Mutating a minibinder against a Micrococcales acyltransferase

A histidine, set in a short loop between two strands, marked one end of the binding site on this acyltransferase from Micrococcales. The rest of the site was a stretch of small and aliphatic residues near the N-terminus, interspersed with polar and acidic ones. All structures and outcomes here were computed rather than measured, so the predicted effects on binding may be mistaken.

Target sequence, possibly one domain of the enzyme: MHVLAGLQLSGHADVVLGEGVFVNVDCFIDAQADVTIGDHVSLGDHVRLISSTHRDGSSRKRAGALTGRPVSIGSGTWIGSGTTVLPGVNVGAGCVIAAGSMVTEDCEPDSLYAGVPARLKRRLT

Starting binder, 67 residues: DKKVNLREYLLKAMESKIKRELDPDVDLSKSFLTFIFDEDDIYLIIRTPDGEVVEIRIGREDFEIIQ

In the starting model, binder F35 and F37 formed backbone hydrogen bonds along target G6, L7 and L9. Binder residues 3 to 7 lay against the target segment from G11 to L17, and the binder's C-terminal tail met target M1 to V3. Each round mutated the best design so far, called the parent sequence, and was compared with it.

Round 1. F35R was predicted to diminish binding severely. In the binder's first strand, F35 had packed against target L9 and paired with its backbone, whereas the arginine variant could not be placed on the target with confidence. A charged side chain was probably a poor partner for that leucine. The parent sequence was kept.

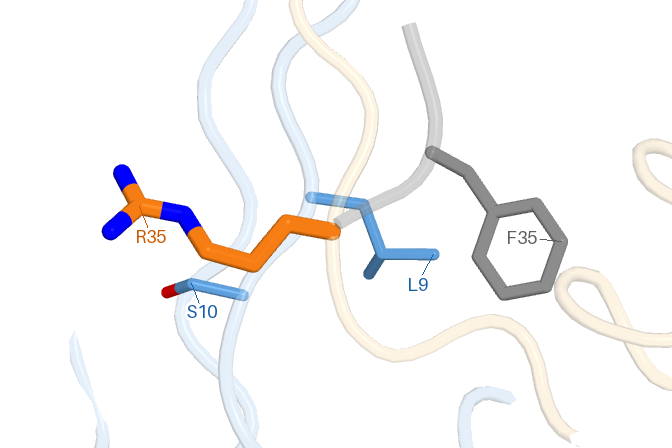
F35R near target L9 and S10, with the old side chain gray, the new one orange and target residues blue, as in all close-ups. These views use one predicted model apiece and draw its polar contacts as dashes; the description keeps to bonds found in a majority of the models.

Round 2. K3S left predicted affinity about the same and was not retained. The lysine, in the binder's N-terminal loop, had rested on target V16, while serine only grazed V16, L17 and G18. Neither the packing nor the positive charge seemed essential.

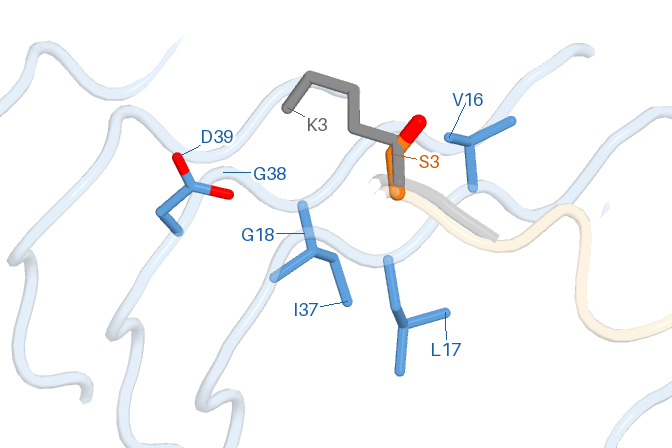
K3S beside target V16, L17, G18 and D39.

Round 3. With D38T, the binder performed on a par with the parent sequence in silico. Both side chains at this loop position merely brushed target A5, so the charge apparently mattered little. Binder Q67 gained a hydrogen bond to target H2 without evident benefit, and the mutation was set aside.

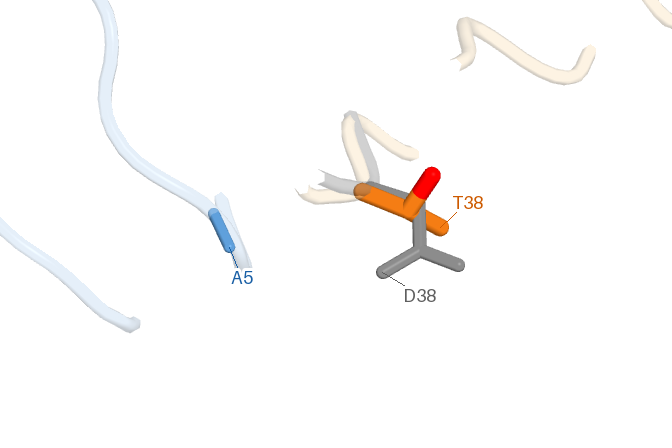
D38T next to target A5.

Round 4. E39K was expected to bind about as well as the parent sequence, which stayed in place. This loop residue also lay at the fringe of target A5 before and after, and a nearby methyl group offered little to either charge.

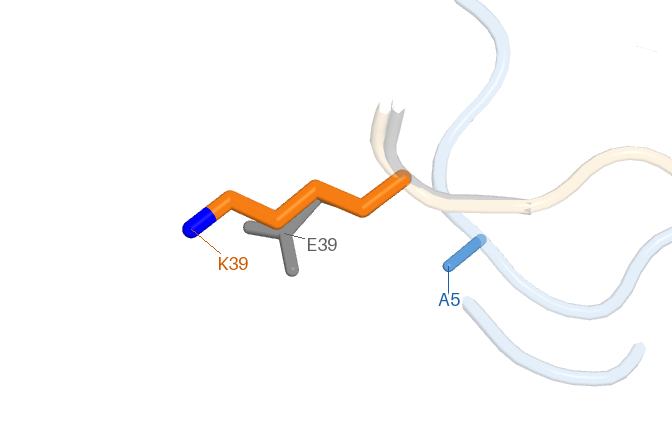
E39K next to target A5.

Round 5. K3E+R7K+E39D underperformed in silico and was dropped. In the binder's first helix, R7 had packed on target H12 and hydrogen-bonded to the G11 backbone. Lysine instead lay on target L9 and bonded to the backbone of S10, G11 and A13. Binder E3 still packed on target V16, D39 remained peripheral, and Q67 lost its backbone bond to target M1. Losing the histidine contact may have hurt, but no mutation was isolated.

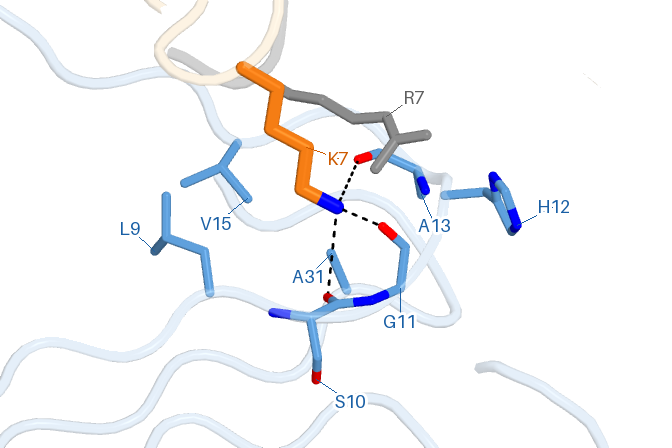
R7K among target L9, S10, G11, H12 and A13.

Round 6. K3F+L33M+Q67E made no appreciable difference to predicted binding and was not kept. Binder F3 covered target V16 and G18, and M33 reached target H12, where the strand's leucine had only skimmed L9 to G11. At the tail, E67 gave up the glutamine's backbone bonds to target M1 and V3 and its packing on H2. Gains and losses may have cancelled.

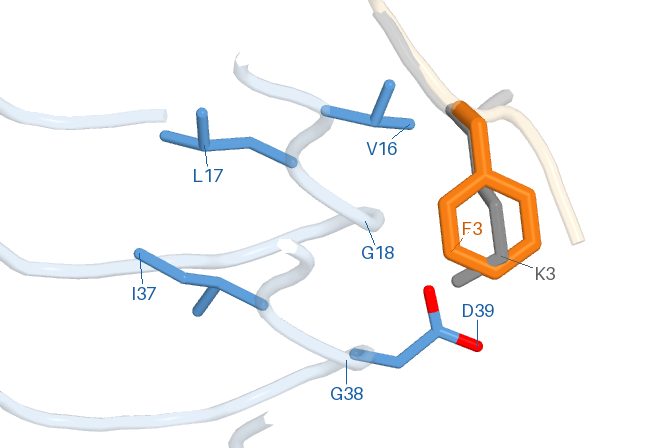
K3F beside target V16, L17 and G18.

Round 7. S31M increased predicted affinity and became the parent sequence. The serine, in a binder loop, had made no lasting contact, and methionine only brushed target G11 and H12. Its neighbors engaged, however: the backbone of binder K30 bonded to target H12, and F32 packed on S10 and G11. The benefit was probably indirect, through the way the loop sat.

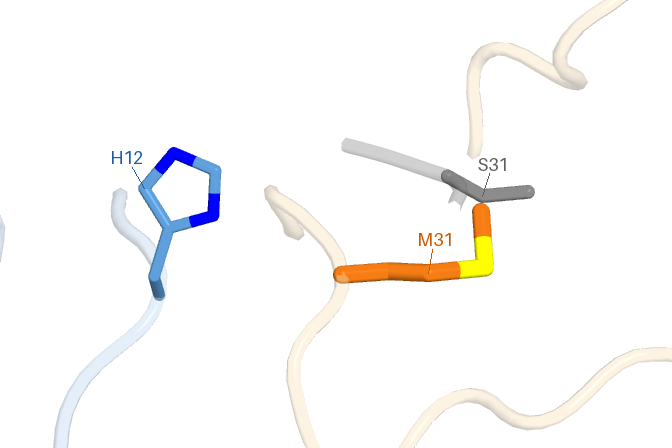
S31M near target H12, with the old binder laid onto the new pose.

Round 8. K3V+K30M+I65V was predicted to bind more weakly and was discarded. Binder V3 had only a glancing contact with target V16, while V65 preserved the backbone bond to target M1. M30 lost the lysine's backbone bond to target H12, and F32 came away from S10 to H12. Binder R7, M31 and L33 made new contacts with the histidine, so the rearrangement did not clearly explain the decline.

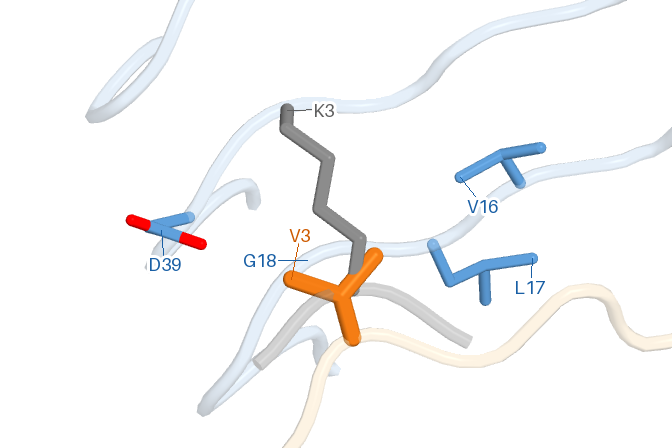
K3V beside target V16, L17, G18 and D39.

Round 9. D1S+E8K+M14F outperformed the parent sequence in silico and replaced it. Binder D1 had made no steady contact, but S1 hydrogen-bonded to target D39, and the K2 backbone bonded to target E19. In the helix, E8 had sat near the like-charged target D14, which K8 now approached lightly. Binder position 14 stayed off the interface, and K30 and F32 lost their bonds to target H12. Removing carboxylates from an acidic neighborhood plausibly helped, although the mutations were not tested separately.

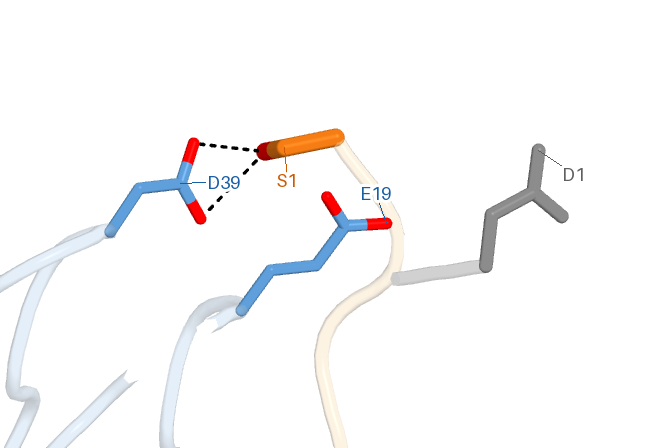
D1S with target E19 and D39, the old binder laid onto the new pose.

Round 10. For L6Y+D38I+E39Y, predicted affinity decreased sharply, and the parent sequence stood. No reliable complex emerged. Binder L6, in the first helix, had nestled among target M1, L9 and V15 and bonded to the V15 backbone. Positions 38 and 39 had tolerated earlier changes, so the likeliest cause was a tyrosine too bulky and polar for this hydrophobic patch.

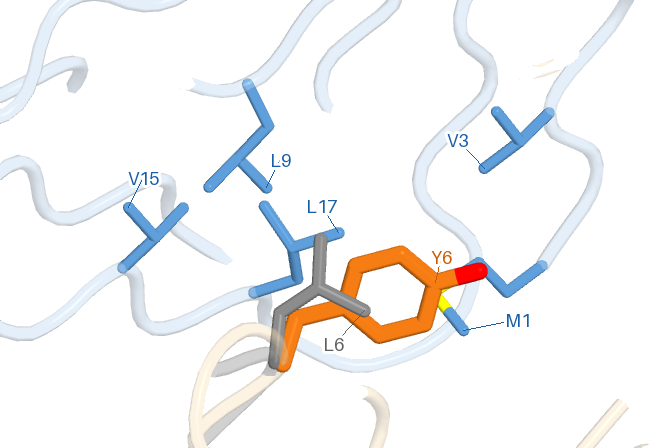
L6Y among target M1, V3, L9, V15 and L17.

Round 11. K3E+R7V+K30E was expected to be a weaker binder and was not adopted. Binder V7 packed on target L9 and V15 but lacked the arginine's contacts with G11 and H12. E3 stayed on target V16, E30 lost a faint contact with H12, and the binder's N-terminus lost its bonds to target D39 and E19. As in round 5, K3E accompanied the loss of R7, so added negative charge and the missing arginine were both possible causes.

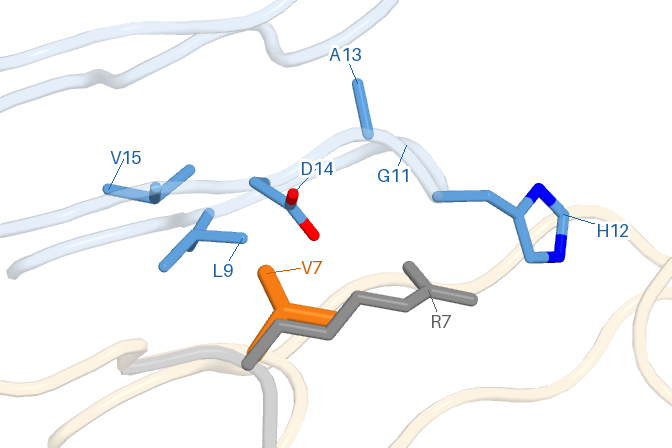
R7V near target L9, G11, H12 and V15.

Round 12. N5D+K30R+R60M underperformed badly in silico and was dropped. Binder N5 had hydrogen-bonded to target D14. Aspartate kept the packing on D14 and V16 but exchanged that bond for a like-charge encounter. In another loop, M60 could not reproduce the arginine's hydrogen bonds to the backbone of target V3 and L4, while R30 made no steady contact. Either lost polar interaction could have been costly.

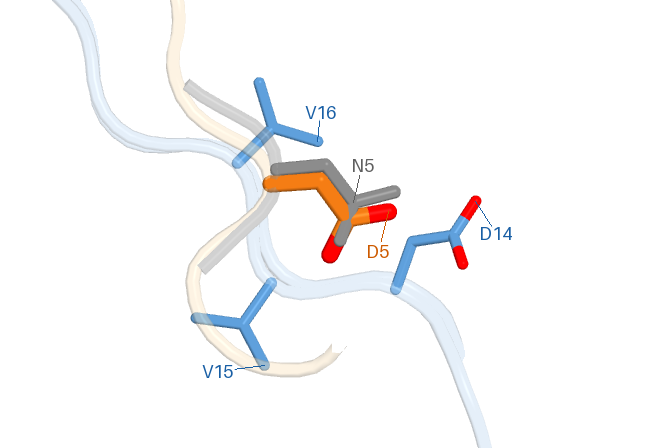
N5D beside target D14, V15 and V16.

Round 13. L6D+D38G+F63M was predicted to bind far more weakly, leaving the parent sequence unchanged. The model found no dependable placement for it. Binder F63 had packed on target M1 and D38 had been marginal, but the chief suspect was a carboxylate where L6 had met target M1, L9 and V15. With round 10, this suggested that position 6 needed a nonpolar side chain of moderate size.

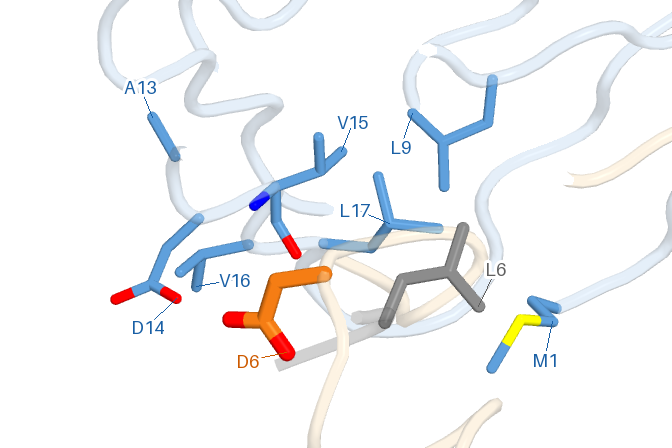
L6D near target M1, L9, V15 and L17, with the variant laid onto the earlier design's pose.

Round 14. F32G+D38T+I65E was predicted to boost binding and was carried forward. Glycine gave up the packing of binder F32 on target S10 and G11, T38 remained at the edge of target A5, and E65 restored a backbone bond to target M1. Elsewhere, binder K8 formed a salt bridge with target D14, L6 regained target L17, and K2 paired with the E19 backbone. D38T alone had been neutral, so the other mutations may have let the binder settle differently.

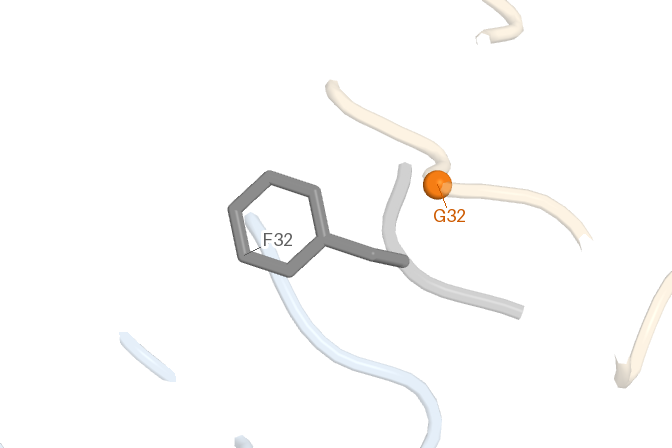
F32G, with the old binder laid onto the new pose and no target residue close enough to be drawn.

Round 15. E39M had essentially no effect on predicted affinity and was not kept. Like glutamate and lysine before it, methionine at this binder loop position only skirted target A5, apparently too loosely for a hydrophobic side chain to help.

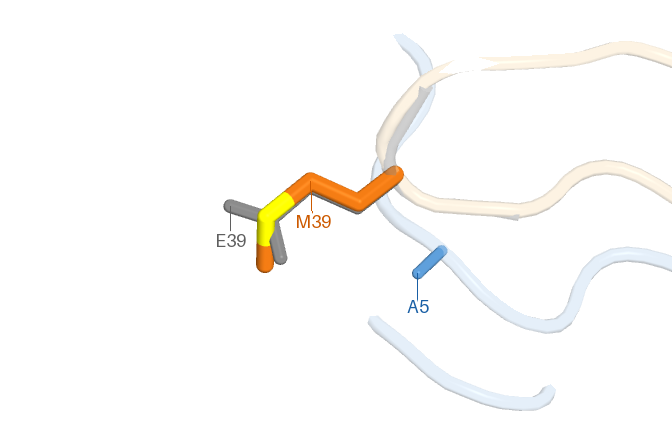
E39M next to target A5.

Round 16. L10F+I36L+I66M was expected to be a much weaker binder and was discarded. In the binder's strand, I36 had packed on target Q8, whereas leucine only grazed G6 and L7. M66 lost the isoleucine's packing on target M1 and V3. F10, replacing a helix leucine that had brushed target L9, now lay on M1, as did binder Y9, while V4 and E65 lost hold of it. The aromatic rings may have displaced the methionine's usual partners, though no single mutation could be blamed.

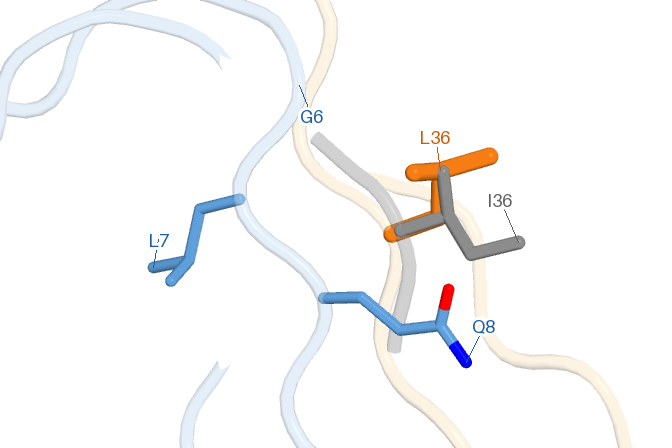
I36L beside target G6, L7 and Q8.

The best design came from round 14 and carried D1S+E8K+M14F+S31M+F32G+D38T+I65E. It was predicted to bind far more tightly than the starting binder, with a confidently modelled interface.

Final sequence: SKKVNLRKYLLKAFESKIKRELDPDVDLSKMGLTFIFTEDDIYLIIRTPDGEVVEIRIGREDFEEIQ

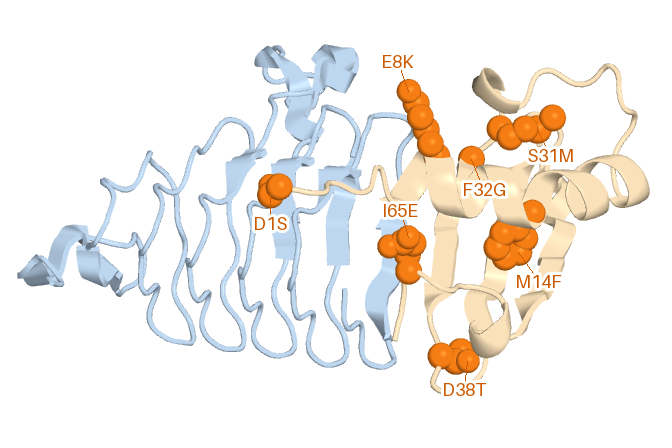
The final complex, with the target pale blue, the binder pale orange and side chains that differ from the start as orange spheres.

The predictions favored a binder that paired with the target's backbone and covered its aliphatic residues. Binder F35 on target L9 had the most direct support for a hydrophobic side chain. The modelled core also used F37 on target V3 and L7, I36 on Q8, I66 on M1 and V3, and a leucine at position 6 among M1, L9, V15 and L17. Around that core, the favored designs had hydrogen-bond donors or positive charges facing the target's acids, with S1 at target D39 and N5 and K8 at target D14. They kept R7 and R60 against the target backbone and placed methionine at position 31, near target H12. Binder positions 3, 38 and 39 tolerated the single mutations tried. The changes to avoid, several inferred from combined mutations, were charge at binder position 6 or 35, a large aromatic at position 6, carboxylates near target D14, and disruption of the packing around target M1.